Researcher: The target is ribosome maturation factor RimP from Bacteroidota: MNLEQKAANIRQMAEELISKDADAFLVDIKLKPGNNIQVFVDGDAGMPISRCIAYNRALYKQIEEAAMFNEGDFSLEVSSPGLEEPLKLTRQYLKNIGRPVEVLLKDGRKVNGKLLAAGETEVTVEETRGKGKKQEVLQHTLAYADIKSTKIQIVFN

The starting minibinder is: MSEQERLLEERYEELRAAQRRLSDEAIERMFFNIAQAEFGGTESAEWLREQVDRLAREARRRR

Modelled complex:
């Protein structure tokens, strides 16, 4: 079984495990050198350490029982994604409504603004152009199919 | 010690106790991700990094 097949199987295990909690969802899985498996989970209201620990214990046991690796020859990390990671799922967009984002479109355009809404096929971003009394507010409806990446923008004061 | 520092230390100790199989580096990576999501913000990200580094150094001295 190659690494891609192992990742797919581990993803299926993680999705099954996490689906038992209605407010939680799998974000991503990365396989790193040395059989280091990184599983990213999140929750609609957050993802506390205690839940990450519980998922880690359960998933580690399942991977071990499936004999995908030699005994002790893998490591498993379960955490929420960092703020710098692109948004991937509709549920991530929904929990971040109101936050500033940068949307990079597949055609190379960038839209910077406040995330107003997220539907099943599109998102709405409010762009503010100009300053003071000449300020213009534009709403963009962007289909997920046209989006390359969306990142939460860190604003310094 | 601030309330935020106390809570952060408590969370770190909880993670280390539960995840004895993981290397120090893996624990620090996991903890930073989870703490960043829970405690949030750019100012908090820099402060969180400093606190994680401090907590990691203290844990190593206890060995």
């Amino acid at each position: 079984m190659n690494l891609e097949q192992k990742a797919a199987n581990i993803r299926q295990m993680a999705e099954e495990l996490i689906s038992k909690d209605a407010d939680a969802f799998l974000v991503d899985i990365k396989l790193k050198p040395g059989n280091n498996i990184q599983v990213f989970v999140d929750g609609d209201a957050g993802m506390p350490i205690s839940r990450c620990i519980a998922y880690n214990r359960a998933l580690y046991k399942q991977i071990e029982e499936a004999a995908m690796f030699n005994e002790g020859d893998f490591s498993l990390e379960v955490s929420s994604p960092g703020l710098e990671e692109p948004l991937k799922l509709t549920r991530q967009y929904l929990k971040n409504i109101g936050r500033p984002v940068e949307v990079l479109l597949k055609d190379g355009r960038k839209v910077n603004g406040k995330l107003l809404a997220a539907g099943e096929t599109e998102v709405t971003v409010e762009e503010t152009r100009g300053k003071g009394k000449k300020q213009e507010v534009l709403q963009h409806t962007l289909a997920y199919a046209d989006i390359k990446s969306t990142k939460i923008q860190i604003v310094f004061n | 010690m601030s309330e935020q520092e106390r809570l952060l230390e408590e969370r770190y100790e909880e993670l280390r106790a539960a995840q004895r199989r993981l290397s120090d580096e893996a624990i620090e990576r996991m903890f930073f991700n989870i703490a960043q999501a829970e405690f949030g913000g750019t100012e908090s990200a820099e402060w969180l990094r400093e606190q994680v580094d401090r907590l990691a150094r203290e844990a190593r001295r206890r060995r």

Modeller: All structures and outcomes here are computed predictions, not laboratory measurements.

Researcher: Binder Glu14 rests against target Ile53, and binder Arg29 forms a salt bridge with target Glu77. Is Glu14Ile + Arg29Phe predicted to make a better binder?

Modeller: No, a far worse one, with no reliable placement on the target. Losing the charge pair may contribute, though the replacements cannot be judged separately. The starting sequence remains the working design.

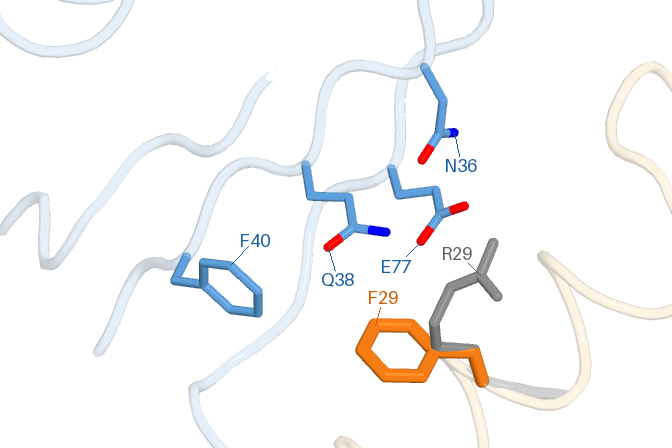
Arg29Phe is overlaid on the earlier pose near target Asn36, Gln38, Phe40 and Glu77, with the old side chain gray, the new one orange and target residues blue. In every panel, a dashed line is a polar contact in that particular model; a bond that most other predictions lack is treated as absent in the text.

Researcher: Binder Ile34, in helix 2, touches target Ile49, Cys52 and Ser79. Would one anticipate weaker binding with Ile34Met?

Modeller: No, one would anticipate better binding, and it is kept. Methionine has the same partners, and its flexible, unbranched chain probably fits them more comfortably. Binder Glu38 gains contact with target Pro48 and a hydrogen bond to the Ile49 backbone, while binder Gln19 and Ala26 lose some packing.

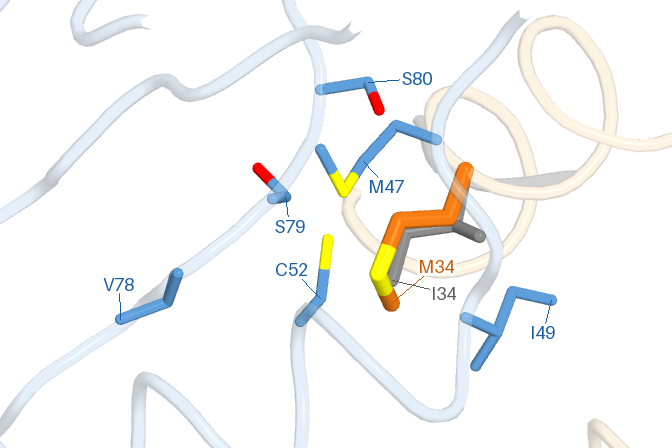
Ile34Met is shown among target Ile49, Cys52, Val78 and Ser79.

Researcher: Besides those Glu38 contacts, binder Glu46 in helix 3 touches target Phe156 and hydrogen-bonds to the Asn157 backbone. Tag the prediction for Glu38Asp + Glu46Lys: better, worse or tie.

Modeller: Worse, so both are dropped. Binder Asp38 only grazes target Met47, Pro48 and Ile49, and binder Lys46 has no lasting partner. Aspartate may be too short to hold the hydrogen bond. A new salt bridge from binder Arg21 to target Glu64 apparently cannot compensate.

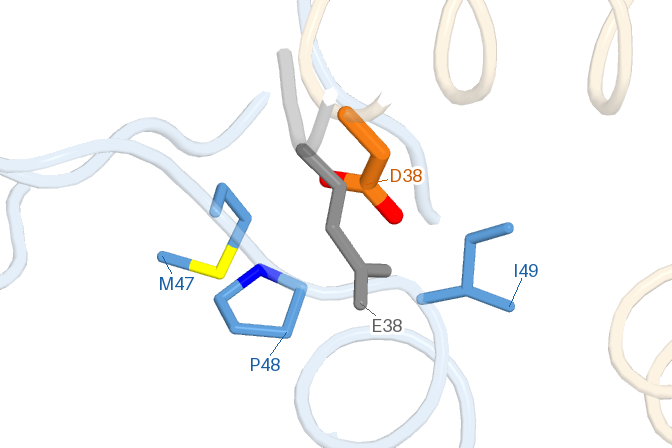
Glu38Asp is shown beside target Met47, Pro48 and Ile49.

Researcher: Binder Gln36 in helix 2 meets target Leu83, and binder Glu46 still holds target Phe156 and Asn157. True or false: with Gln36Phe + Glu46Val, predicted binding falls below the working design's.

Modeller: False; it is predicted to bind better, and both carry forward. Binder Phe36 reaches target Leu83 and Arg99, while binder Val46 just brushes target Ile154. Binder Phe32 also meets Leu83, and the backbones of binder Ala37 and Gly40 hydrogen-bond to target Met47 and Arg99, respectively. This region may sit more snugly, though neither replacement alone can be credited.

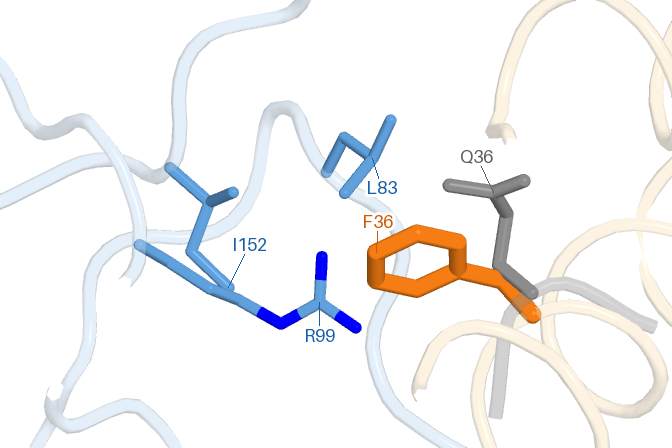
Gln36Phe is shown with target Leu83, Arg99 and Ile152.

Researcher: Binder Ala59, in helix 3, has no lasting target contact. Is the Ala59Leu variant expected to bind more tightly or more loosely?

Modeller: More loosely, in the prediction, so alanine stays. Leucine finds no partner either, and binder Phe32 loses target Leu83. The contacts do not explain this indirect effect.

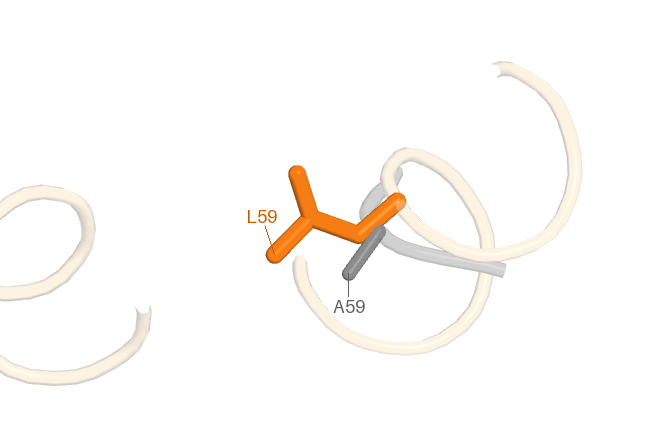
Ala59Leu is shown with no target residue close enough to draw.

Researcher: Binder Gln19, in a loop, hydrogen-bonds to target Asn56, and binder Ala37 pairs backbones with target Met47. Does Gln19Ile + Ala37Gly improve predicted binding?

Modeller: No, it is far worse, leaving no dependable pose, and is dropped. Isoleucine's side chain cannot hydrogen-bond, and glycine may loosen helix 2. Either could be responsible.

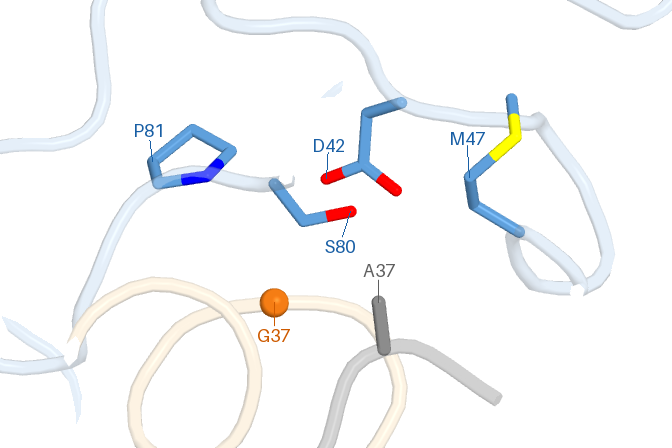
Ala37Gly is overlaid on the earlier pose near target Asp42, Met47, Ser80 and Pro81.

Researcher: Binder loop residue Leu22 lies against target Glu77, and binder Phe36 against target Leu83 and Arg99. Would one anticipate weaker binding from Leu22Phe + Phe36Leu?

Modeller: Yes, weaker binding is anticipated, and neither is kept. Binder Phe22 adds target Leu76, but binder Leu36 misses target Arg99, and binder Phe32 loses target Leu83. Those losses may outweigh the gain, or a ring may suit the loop poorly.

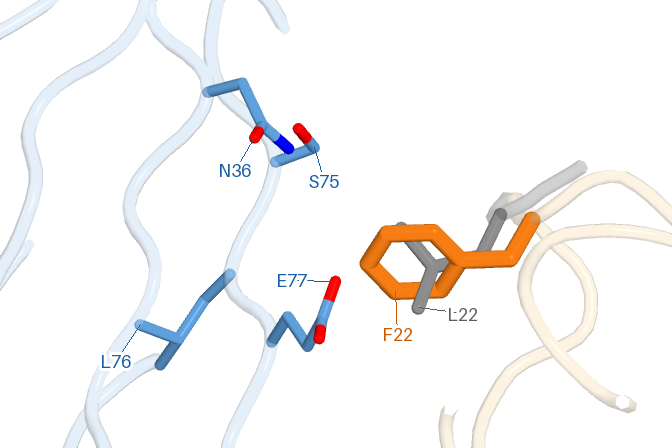
Leu22Phe is shown with target Asn36, Ser75, Leu76 and Glu77.

Researcher: Binder Leu15 and Phe31 cover target Ile53 and Ile49, respectively, and binder Ala37 has its backbone bond to target Met47. Is Leu15Lys + Phe31Tyr + Ala37Tyr predicted to be better, worse or a tie?

Modeller: Far worse, without a credible bound arrangement, so it is discarded. A charge and a hydroxyl probably suit those nonpolar isoleucines badly, and tyrosine may crowd the space alanine occupies.

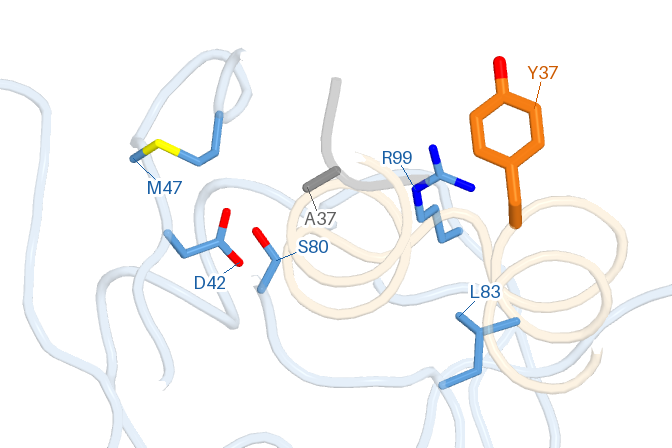
Ala37Tyr is overlaid on the earlier pose near target Met47, Ser80, Leu83 and Arg99.

Researcher: Binder loop residue Glu43 has no steady partner, and binder Ala45 touches target Ile154. True or false: Glu43Gln + Ala45Pro weakens predicted binding.

Modeller: False; predicted binding improves, and both join the working design. Binder Gln43 stays free, and binder Pro45 retains target Ile154, so the contacts offer no explanation. Proline might steady the start of helix 3, or removing a negative charge might help.

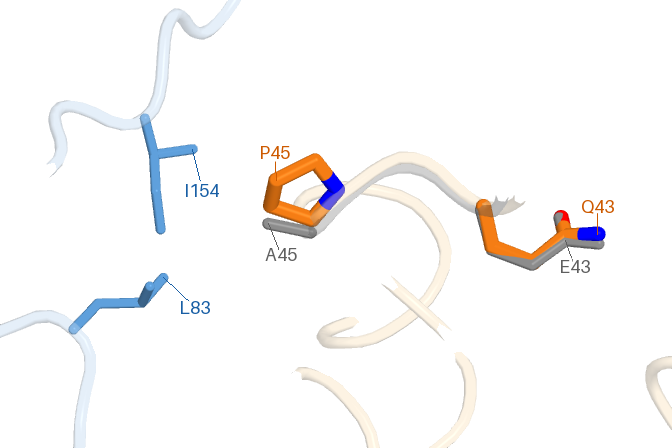
Glu43Gln + Ala45Pro is shown with target Leu83 and Ile154.

Researcher: Binder Phe31 still covers target Ile49, and binder Ala37 still bonds to target Met47. Should Phe31Met + Ala37Lys bind more tightly or more loosely?

Modeller: Far more loosely, by prediction, with no trustworthy placement, so neither stays. Methionine may not replace the ring's broad surface, and lysine may be too long where the backbones approach.

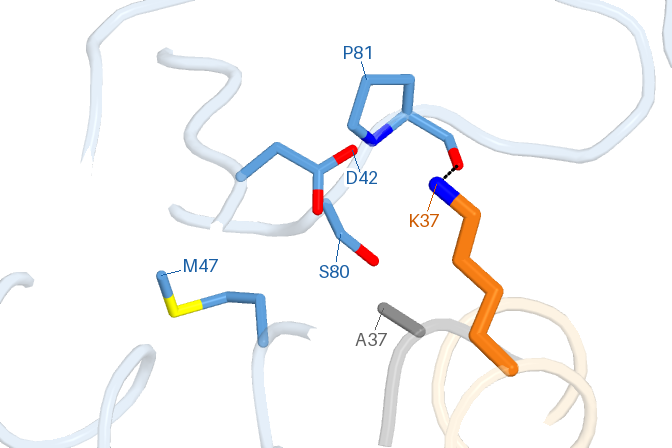
Ala37Lys is shown near target Asp42, Met47, Ser80 and Pro81.

Researcher: Binder Arg11 in helix 1 touches target Ile49, binder loop residue Arg21 hydrogen-bonds to target Tyr60, and binder Phe36 meets target Leu83 and Arg99. Does Arg11Leu + Arg21Lys + Phe36Gln make a better predicted binder?

Modeller: Yes, and all three carry forward. The pose shifts: binder Leu11 meets target Ile49 and Ser50, binder Lys21 meets target Gly72, and binder Gln36 only skims the surface. Binder Ala18, Arg20 and Leu22 gain target Arg57, Tyr60 and Ser75, respectively, while helix 2 loses contacts, including Ala37's backbone bond. Leucine plausibly suits the nonpolar Ile49 better, though its contribution is not isolated.

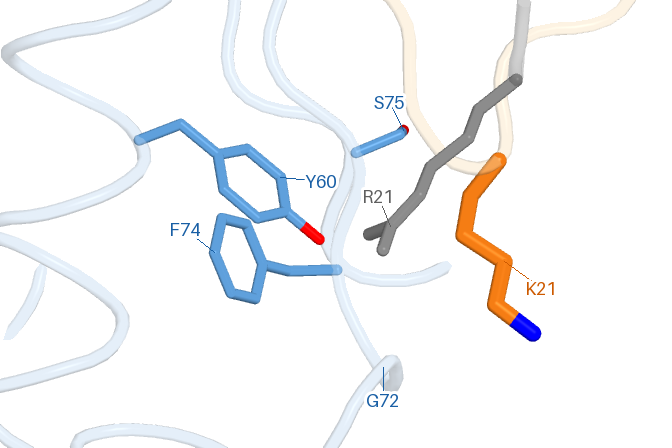
Arg21Lys is shown with target Tyr60, Gly72, Phe74 and Ser75.

Researcher: With binder Leu11 on target Ile49 and Ser50, and binder Lys21 on target Gly72, would one anticipate weaker binding from Leu11Phe + Lys21Arg?

Modeller: Yes, weaker binding is anticipated, so the working design stands. Binder Phe11 keeps target Ile49 but loses Ser50, while binder Arg21 adds a hydrogen bond to the target Gly72 backbone. The rigid ring may fit less well than leucine.

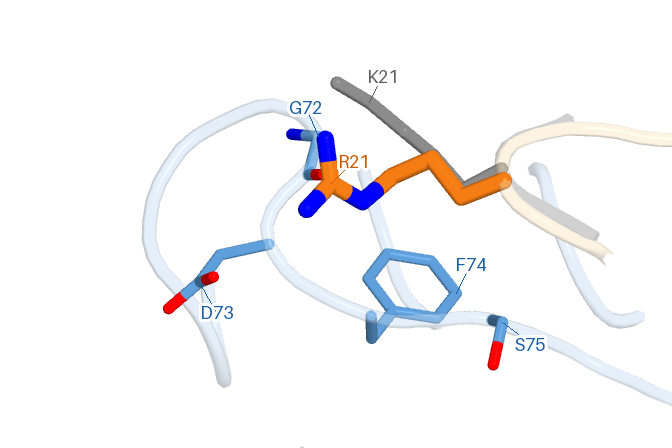
Lys21Arg is shown with target Gly72, Asp73, Phe74 and Ser75.

Researcher: Binder Leu22 touches target Ser75 and Glu77, binder Phe31 covers target Ile49, and binder Glu38 holds target Pro48 and the Ile49 backbone. Tag the prediction for Leu22Ile + Phe31His + Glu38Gln: better, worse or tie.

Modeller: Far worse, with no convincing pose, and it is dropped. Histidine may be too polar for that isoleucine. Binder Phe31 has now changed in three variants that lose their pose, which is suggestive, but each carries other replacements.

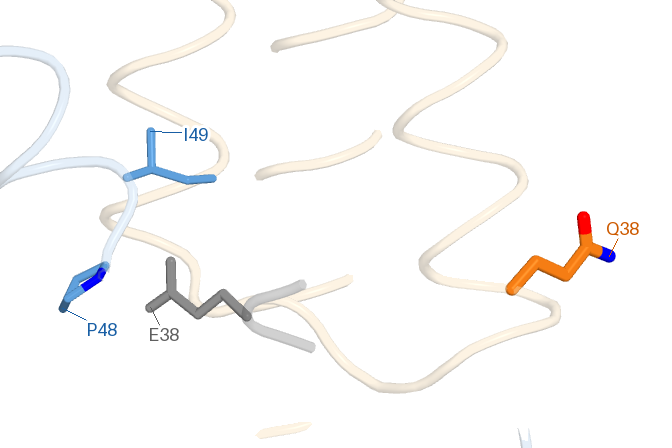
Glu38Gln is overlaid on the earlier pose beside target Pro48 and Ile49.

Researcher: Binder Ala35, in helix 2, only just reaches target Ile49. Is Ala35Leu expected to bind more tightly or more loosely?

Modeller: Far more loosely, in the prediction, so alanine stays. Leucine does press against Ile49, and binder Glu14 gains target Arg57, but binder Ser44 loses target Phe156. The added bulk perhaps disturbs how the binder sits, though these contacts hardly explain so large a drop.

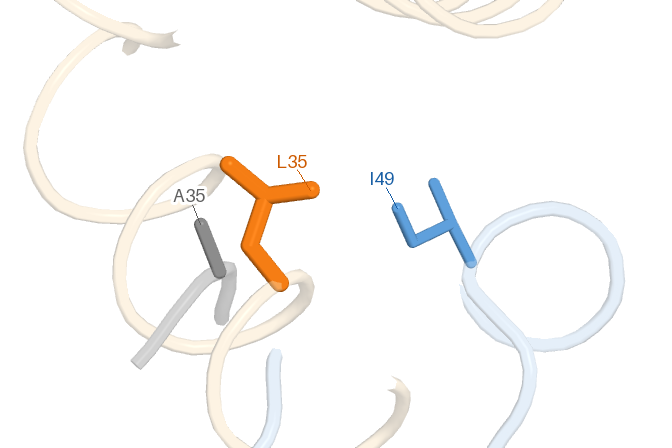
Ala35Leu is shown beside target Ile49.

Researcher: Binder Glu13 in helix 1 has no lasting partner, binder Leu22 touches target Ser75 and Glu77, and binder Met30 in helix 2 also touches Glu77. True or false: Glu13Arg + Leu22Arg + Met30Gln weakens predicted binding.

Modeller: False; it is predicted to bind better, and all are kept. Binder Arg13 stays free, and the other two positions retain their packing. Binder Arg22 forms a salt bridge with target Glu77, and binder Gln30 hydrogen-bonds to target Ser79 and the Val78 backbone. Binder Arg29 loses its bridge, and binder Ala18 loses target Arg57. Polar partners probably suit this target strand better than nonpolar ones.

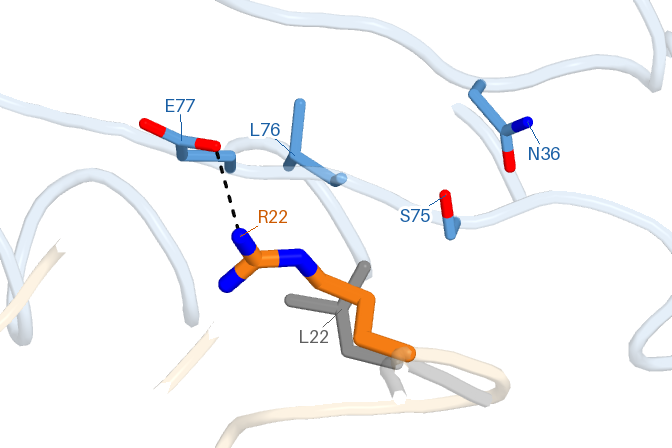
Leu22Arg is shown with target Asn36, Ser75, Leu76 and Glu77.

Researcher: Binder Leu11 meets target Ile49 and Ser50, and binder Gln30 has those hydrogen bonds. Does Leu11Arg + Gln30Met improve predicted binding?

Modeller: No, it is far worse, and neither is kept. The pose shifts, with binder Arg11 touching only target Ile49 and binder Met30 only target Glu77. Among other changes, binder Arg29 regains its bridge and binder Arg20 loses target Tyr60. This suggests that Leu11, Gln30 or both matter to the binder's fit.

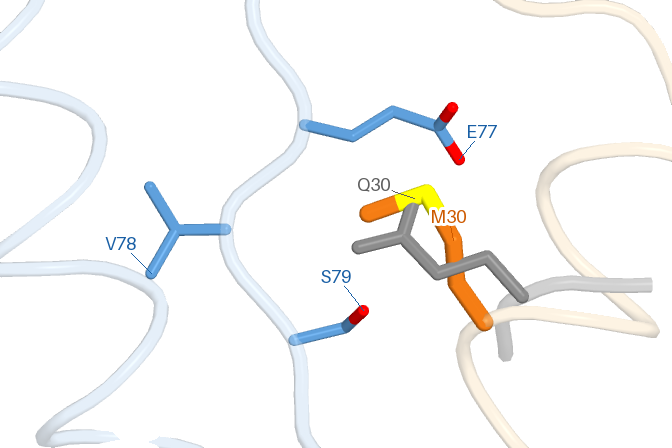
Gln30Met is shown with target Glu77, Val78 and Ser79.

Researcher: Binder Glu38 lies against target Pro48 and bonds to the Ile49 backbone. Would one anticipate weaker binding with Glu38Tyr?

Modeller: No, comparable binding is anticipated, and glutamate stays. Tyrosine gives up the hydrogen bond but spreads over target Gly46, Met47 and Pro48, so broader packing may repay the loss.

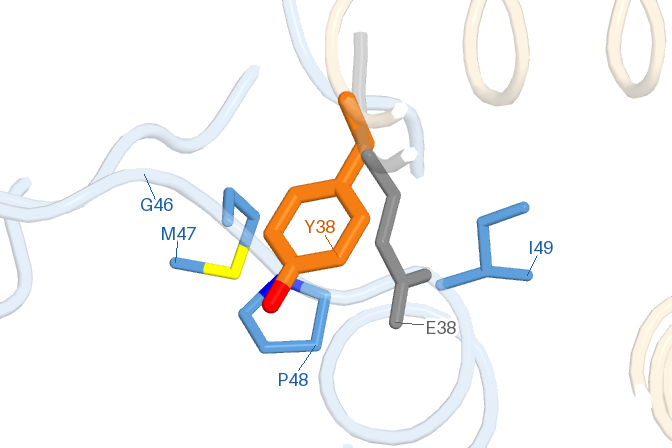
Glu38Tyr is shown with target Gly46, Met47, Pro48 and Ile49.

Researcher: Which design is best overall?

Modeller: The working design, with Arg11Leu + Glu13Arg + Arg21Lys + Leu22Arg + Met30Gln + Ile34Met + Glu43Gln + Ala45Pro + Glu46Val. It has a confidently modelled interface and is predicted to bind far better than the start. Its sequence is: MSEQERLLEELYRELRAAQRKRSDEAIERQFFNMAQAEFGGTQSPVWLREQVDRLAREARRRR

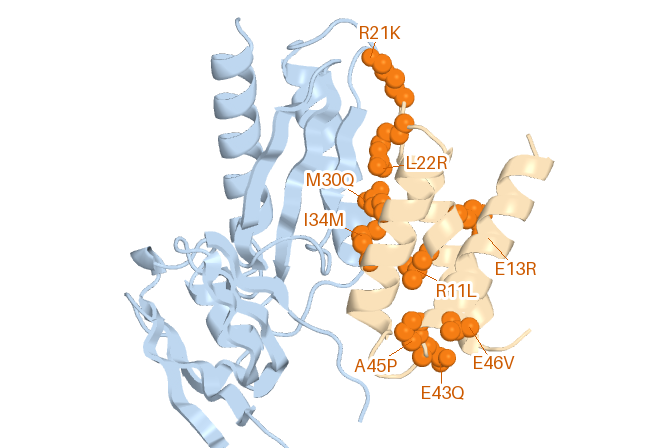
The final complex shows the target pale blue, the binder pale orange and side chains that differ from the start as orange spheres.

Researcher: What does this target want from a binder?

Modeller: The predictions favor nonpolar cover for target Ile49, Cys52 and Ile53, supplied by binder Leu11, Leu15, Phe31 and Met34, with only methionine's benefit shown in isolation. Along the target strand from Ser75 to Ser79, they favor a positive charge and hydrogen bonding, from binder Arg22 and Gln30. Binder Gln19 and Arg20 engage target Asn56 and Tyr60, and binder position 38 seems to need reach to target Pro48, which glutamate and tyrosine both provide.

They disfavor leucine in place of binder Ala35 or Ala59. Less certainly, because the replacements come in groups, they argue against replacing binder Leu11, Phe31 or Ala37, shortening Glu38, or giving up the hydrogen bonds of Gln30.